Student: The target is a phosphotyrosine protein phosphatase I domain-containing protein from Actinomycetes: MTSTTTTAPTVLFVCVHNAGRSQIAAGFLDALAGDRVEVLSAGSEPKDRINTVAVEAMAEHGIDITAAVPRILTTDAVRASDAVITMGCGDACPIFPGKRYEDWELEDPAGQGIEAVRRIRDDIEERIAALFVELVPAEASEFSATIGSVAHEALGAHGFTRFEQLTRVSPAALLRIHGVGPKAVDILTEELTARSLAFAS

The starting design is a 72-residue minibinder: QSALDKFLEKHEEIFAEPETKKAMIEALAKDKNSEKYLKELEKIIKEKKGVSNAELARILYIKLQKLKKENQ

Backbone model:
């Protein structure tokens, strides 16, 4: 049913296997957006299961993708999406008018160790932050001014403005952001605790 | 015939899917920079090897969206 409400935009991530790159991207966007973005992923030649090194790398940031199942790319998924992000050399992804298409040139994590997968994850994280702030209207930050203006601006530029987003990532995910240091994270931890919330493990 | 029509006719195998062709027309029709964009797309067609026509069409459309964004 087409809705007359402000329905969340739908983003589709596609890679070859839907076991690494697209699952990492989906995990980050879901963590940032919650229900503000509908997140889909697919592969042109899906594997039987998710890449376990990718699972490990995402767990370092408190993001759990263990339940993700690689799925075949369908024309219906593309048609349903507002934005389609492909990763690596392309596949037979249909082009429909009026949709946003991007291609992110990313190394394939398949068969690579944790250090290489961390680099791929970090690249995806930055791209997801940029995508999120373009897709979701800017909001006033909920965070205390005592974290400092540099931390406020850095968090906002990476899409963090609500305490509920912090419950889906670990402190490590925030500490990677230039301008966000241990003091800001300590203050945010206190603010979460005051609200009976916590960072993801 | 317009530069866009000539381009699509020259490369009809790449733009065989009707929705893809429609997307190209909608993106390029009445854009004052269309001839400039078409020249960039021709370069990609000449350079890309070993990709299917569908994949090439996708690459071209994505490049087109980038070029249009850069001229906003």
């Amino acid at each position: 049913m087409t809705s007359t409400t402000t329905t969340a935009p739908t983003v589709l991530f596609v890679c070859v296997h839907n076991a690494g790159r697209s699952q990492i991207a989906a995990g980050f966007l879901d963590a940032l957006a919650g229900d503000r973005v509908e997140v889909l992923s697919a592969g042109s030649e899906p594997k039987d299961r998710i890449n376990t090194v990718a699972v490990e790398a995402m767990a370092e940031h408190g993001i759990d993708i263990t339940a993700a199942v690689p799925r075949i790319l369908t024309t219906d998924a593309v048609r349903a999406s507002d934005a389609v992000i492909t990763m690596g050399c392309g596949d037979a992804c249909p082009i429909f008018p009026g949709k946003r298409y991007e291609d992110w040139e990313l190394e394939d994590p398949a068969g690579q160790g944790i250090e290489a997968v961390r680099r791929i994850r970090d690249d995806i994280e930055e791209r997801i932050a940029a995508l999120f702030v373009e897709l979701v209207p800017a909001e006033a930050s909920e965070f205390s001014a005592t974290i400092g203006s540099v931390a406020h601006e850095a968090l906002g530029a990476h899409g963090f403005t609500r305490f509920e987003q912090l419950t889906r990532v670990s402190p490590a995910a925030l500490l990677r952001i230039h301008g966000v240091g241990p003091k800001a994270v300590d203050i945010l931890t206190e603010e979460l605790t005051a609200r009976s919330l916590a960072f993801a493990s | 015939q317009s530069a866009l029509d000539k381009f699509l006719e020259k490369h009809e195998e790449i733009f065989a899917e009707p929705e893809t062709k429609k997307a190209m027309i909608e993106a390029l029709a009445k854009d004052k920079n269309s001839e400039k964009y078409l020249k960039e797309l021709e370069k990609i067609i000449k350079e890309k090897k070993g990709v299917s026509n569908a994949e090439l069409a996708r690459i071209l459309y994505i490049k087109l969206q980038k070029l249009k964004k850069e001229n906003q």

Where do they meet?

Tutor: Binder helix 3 lies against target loop residues I95, F96 and P97. Binder helix 5 runs from target T86, G90 and D91 along the strand from R100 to D103, reaching E134. All structures and binding effects here are predictions, not experimental findings. Each candidate is compared with the template, the best design so far.

Student: Binder E26 only grazes target P97. Is E26N a tighter or a looser binder?

Tutor: Looser, by prediction. No reliable pose emerges, and that faint original contact doesn't explain the loss.

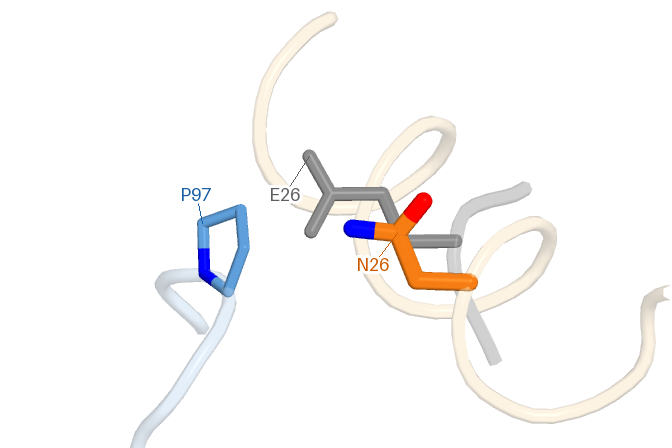
E26N beside target P97, with the old side chain gray, the new one orange and the target blue. Here and below, any dashes link polar atoms that lie close in one sampled model; the text counts only contacts that most of the models share.

Student: E26D/E55D/Q65E also changes E55, which rests on target G90, and Q65, which hydrogen-bonds to the backbone of target K99 and Y101. Is binding up, down or flat?

Tutor: Predicted to be far down, with no dependable pose. Glutamate lacks glutamine's hydrogen-bond donor, which may matter, but any of these swaps could contribute.

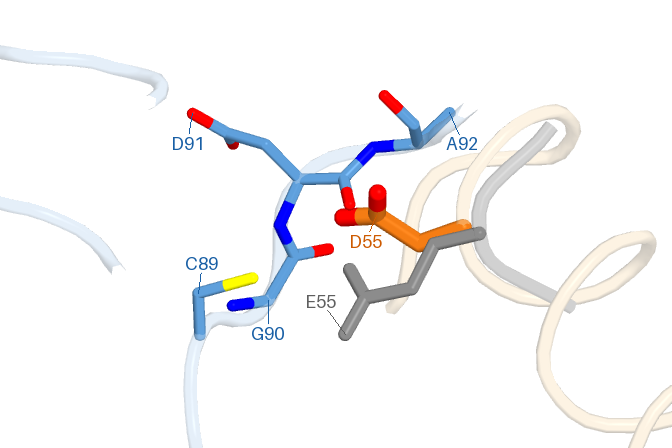
E55D beside target C89, G90, D91 and A92.

Student: Is E26I, at that glancing contact with target P97, harmful or helpful?

Tutor: Neither; the prediction is roughly neutral. Isoleucine settles against P97, apparently adding little, so the template stays.

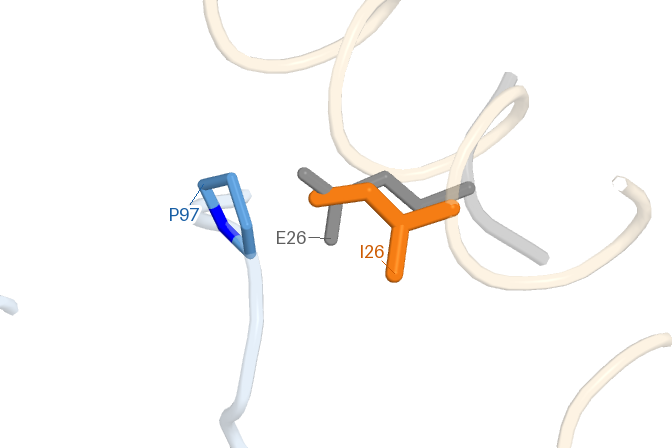
E26I beside target P97.

Student: Binder E19 leans on target F96 and P97. Will E19V bind worse?

Tutor: Yes, much worse in the model, which cannot place it confidently. Perhaps valine is too short, or the negative charge matters.

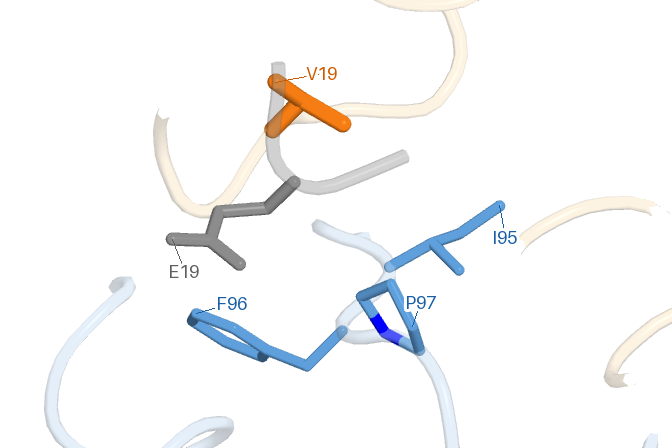
E19V beside target I95, F96 and P97.

Student: Is E19I, at the same F96 and P97 contact, an upgrade?

Tutor: No, a large predicted downgrade, again without a clear pose. The extra carbon rescues nothing. Both replacements remove the charge and branch near the backbone, which helices tend to disfavor; either could be responsible.

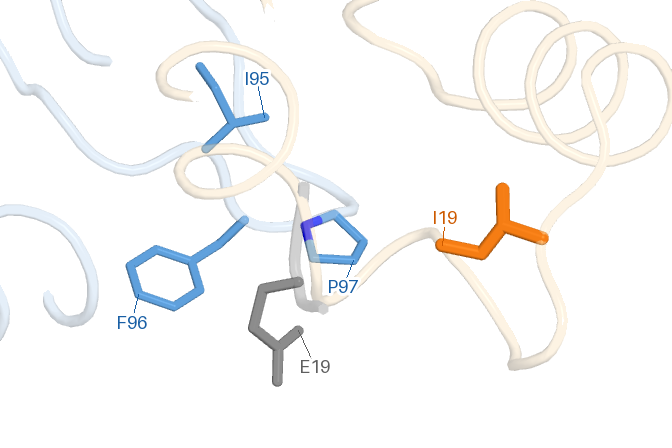
E19I laid onto the earlier design's pose, beside target I95, F96 and P97.

Student: Binder A54 has no steady contact. R58 hydrogen-bonds to target T86 and the D91 backbone, and touches C93 and I95. Is A54M/R58K tighter or looser?

Tutor: Predicted tighter, and it becomes the template. M54 reaches target D91, while K58 keeps the T86 bond and I95 contact and forms a salt bridge with D103. The longer reach, the charge pairing or both may help.

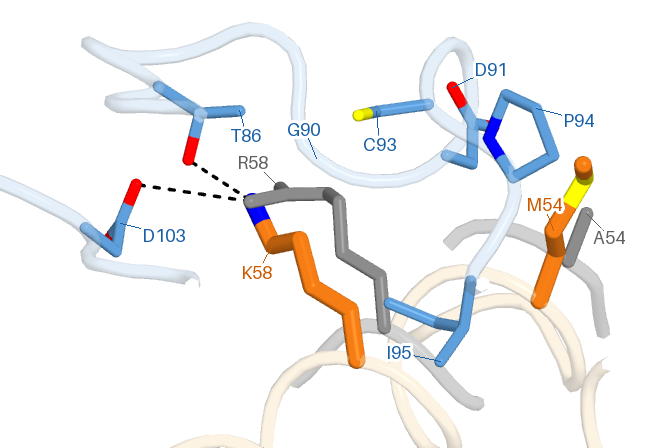
A54M/R58K among target T86, D91, I95 and D103.

Student: Binder A23 sits against target P97. Up, down or flat after A23W?

Tutor: Sharply down in the prediction, with no settled pose. Tryptophan is probably too bulky where the helix approaches the loop.

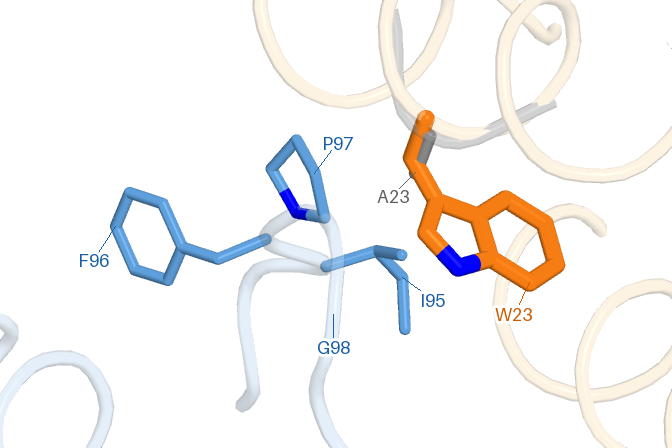
A23W laid onto the earlier design's pose, beside target I95 through G98.

Student: Binder K22 touches target P97, and Y61 lies against I95 and Y101. Is K22E/Y61M harmful or helpful?

Tutor: Neither, as modelled, so it isn't kept. Both new residues retain those contacts. Binder E19 gains a salt bridge with target R79, A23 meets F96, and E26 bonds to the G98 backbone, but K58 loses its T86 bond. Gains and losses may cancel.

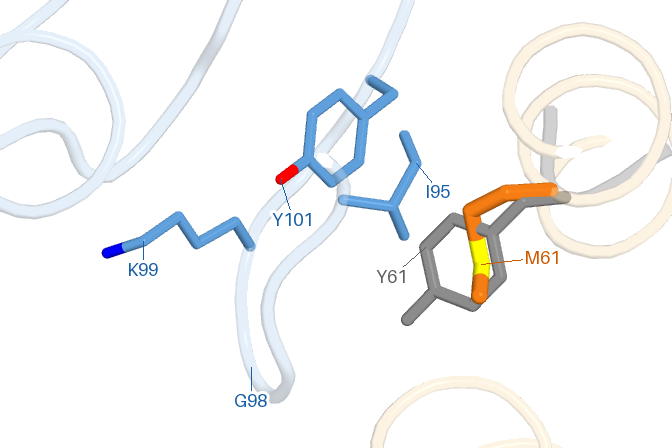
Y61M beside target I95, G98, K99 and Y101.

Student: Q65M replaces the glutamine bonded to the backbone of target K99 and Y101. Will it bind worse?

Tutor: Yes, worse by prediction, and its placement is uncertain. Methionine is similar in size but has no amide, suggesting those hydrogen bonds matter.

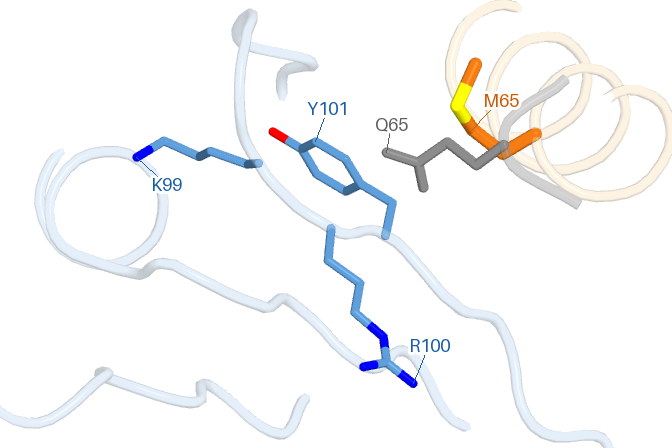
Q65M beside target K99, R100 and Y101.

Student: Binder T20 touches target I95 and shares a backbone hydrogen bond with it. A23 meets P97, and K69 pairs with E134 near the like-charged R100. Is T20D/A23K/K69R an upgrade?

Tutor: No, a steep predicted downgrade, with no trustworthy pose. New charges beside a hydrophobic loop could be costly, though the swaps aren't separated.

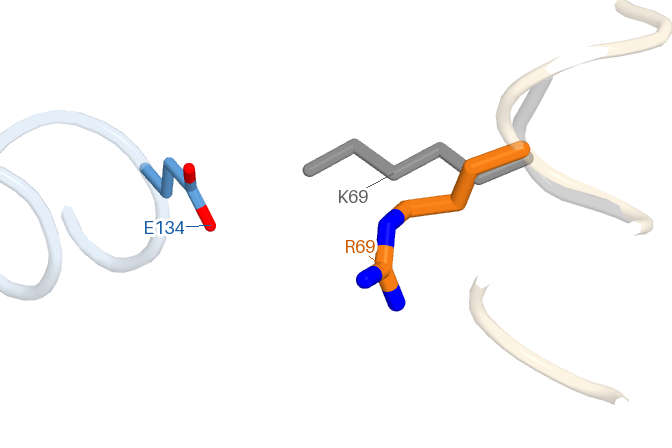
K69R laid onto the earlier design's pose, beside target E134.

Student: T20V/E55L/Q65I changes the residues at target I95, at D91, and at the K99 and Y101 backbone, respectively. Tighter or looser?

Tutor: Far looser in the model, and the new contacts are unclear. Losing the Q65 amide is a plausible cause, but the other swaps may contribute.

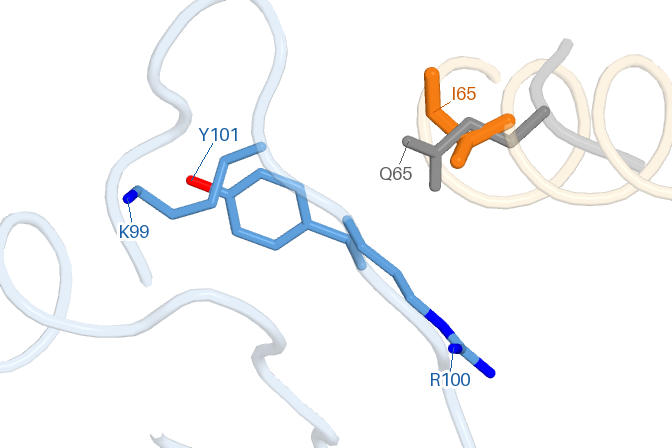
Q65I beside target K99, R100 and Y101.

Student: Binder E19 now rests on target F96, and Y61 on I95 and Y101. Up, down or flat after E19R/Y61G?

Tutor: Predicted far down, without a reliable pose. One swap reverses a charge, while the other removes a packing side chain and may loosen the helix. Either could hurt.

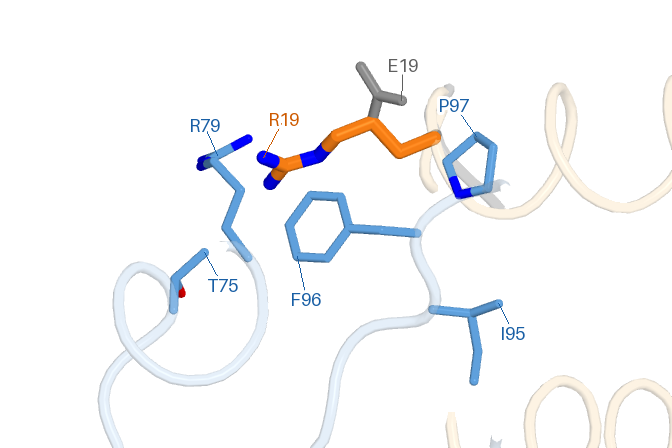
E19R laid onto the earlier design's pose, near target R79, F96 and P97.

Student: T20A/Q65L alters the contact with target I95 and the residue bonded to K99 and Y101. Harmful or helpful?

Tutor: Very harmful, as computed, leaving the pose unresolved. Leucine cannot replace glutamine's side-chain hydrogen bonds, and alanine may cover I95 less well; their shares are unknown.

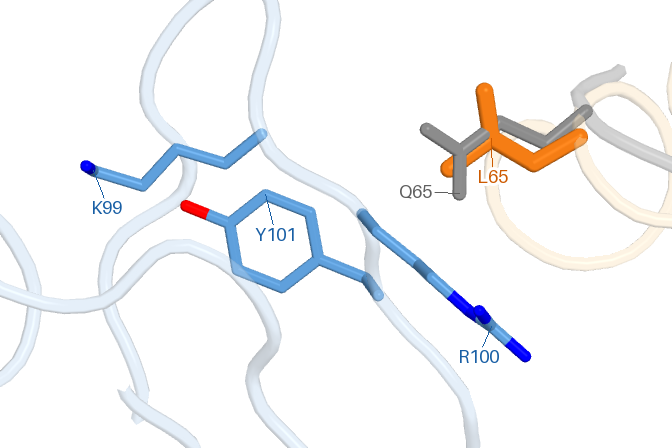
Q65L beside target K99, R100 and Y101.

Student: In this template, E26 sits against target P97. Will E26N bind worse here?

Tutor: No, about equally by prediction, and the template stays. N26 only brushes P97. The same swap hurts the starting design, so its effect may depend on background; the contacts don't show why.

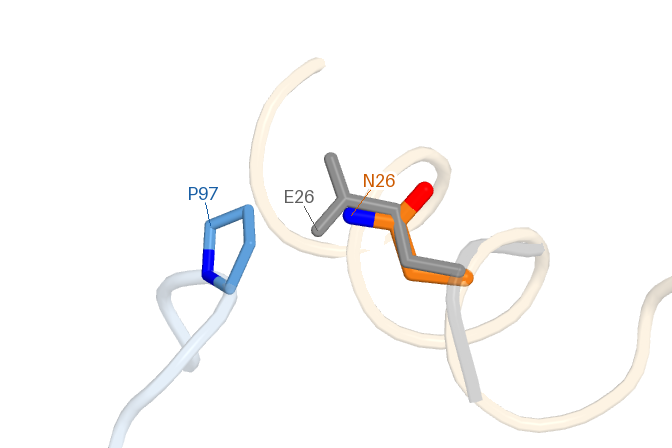
E26N beside target P97.

Student: Binder K58 bonds to target T86, touches I95 and pairs with D103, while Y61 meets I95 and Y101. Is K58R/Y61M an upgrade?

Tutor: Yes, a predicted upgrade, and the new template. R58 keeps those interactions and also nestles against T86, and M61 keeps tyrosine's partners. Arginine's broader tip may fit better alongside methionine, but neither swap is isolated.

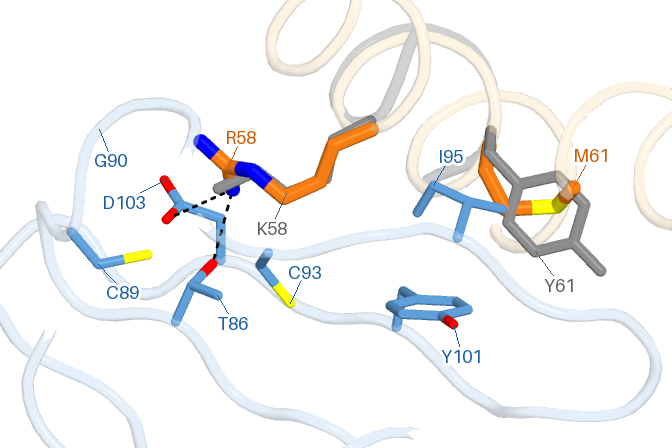
K58R/Y61M among target T86, I95, Y101 and D103.

Student: Binder I62 lies on target Y101, E102 and D103. Is I62V tighter or looser?

Tutor: Tighter in the model, so it is carried forward. Valine touches the same residues. A smaller side chain might seat the helix more comfortably, though the contacts alone don't explain the gain.

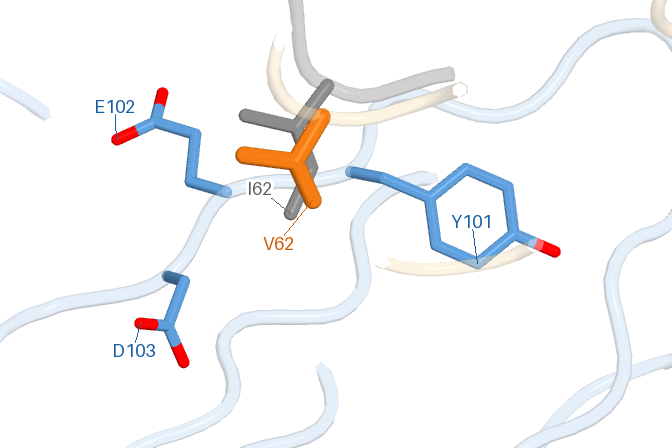
I62V beside target Y101, E102 and D103.

Student: Binder E26 now skims target P97 and G98, while M54 covers D91, A92, C93 and P94. Up, down or flat after E26N/M54A?

Tutor: Far down by prediction, with no convincing pose. Alanine probably cannot cover that loop, but E26N is unfavorable in one earlier background and may share the blame.

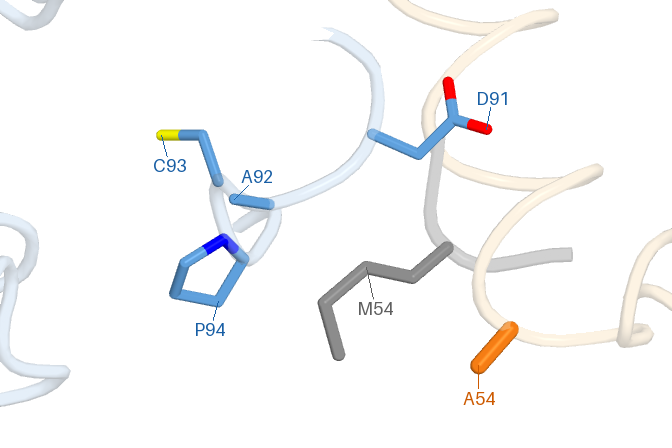
M54A beside target D91, A92, C93 and P94.

Student: Binder K22 touches target P97, while M24 and L56 have no steady target contact. Is K22E/M24F/L56M harmful or helpful?

Tutor: Helpful, as predicted, and it becomes the template. E22 stays on P97, F24 grazes I95, and M56 still has no steady contact. Binder E19 gains a salt bridge with target R79 but leaves P97, E26 bonds to the G98 backbone, and R58 leaves C93. Both new bonds also appear with K22E/Y61M, hinting that K22E encourages them, yet that candidate is neutral. Changed packing within the binder may contribute here.

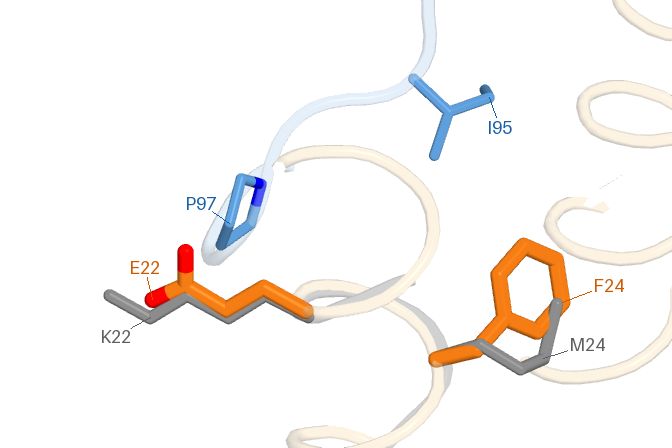
K22E/M24F beside target I95 and P97.

Student: Which design is best overall?

Tutor: That one, carrying K22E/M24F/A54M/L56M/Y61M/I62V, with R58 restored. It has a confidently modelled interface and is predicted to bind far better than the start: QSALDKFLEKHEEIFAEPETKEAFIEALAKDKNSEKYLKELEKIIKEKKGVSNMEMARILMVKLQKLKKENQ

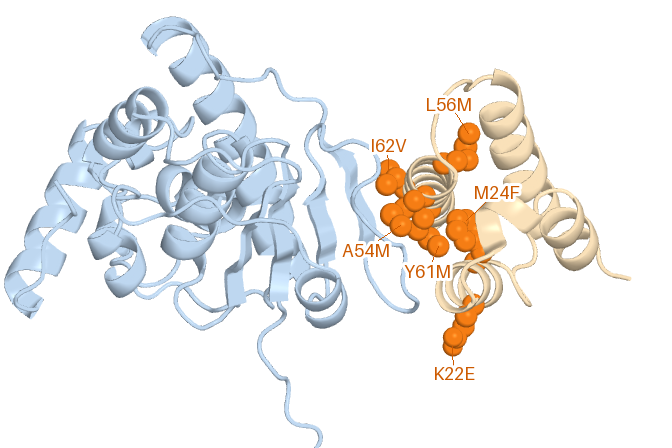
The final complex, with the target pale blue, the binder pale orange and side chains that differ from the start as orange spheres.

Student: What does this target want from a binder?

Tutor: On binder helix 5, the predictions favor a long methionine at 54 across target D91 to P94, and arginine at 58 linking T86 and D103. They favor hydrophobic packing at 61 against I95 and Y101, compact valine at 62 on the strand, and a glutamine amide at 65 for the K99 and Y101 backbone. Binder S52 and E55 add contacts around target D91, and K69 pairs with E134, though none is examined alone.

On binder helix 3, they favor glutamate at 19 near target R79 and F96, threonine at 20 on I95, and a small alanine at 23 against F96 and P97. Binder E22 and E26 border the same loop, with position 26 tolerating some change.

The single swaps argue against branched hydrophobic residues at 19, great bulk at 23 and losing the amide at 65. Less certainly, the combined swaps argue against new charges at 20 and 23, or stripping the side chains at 54 and 61.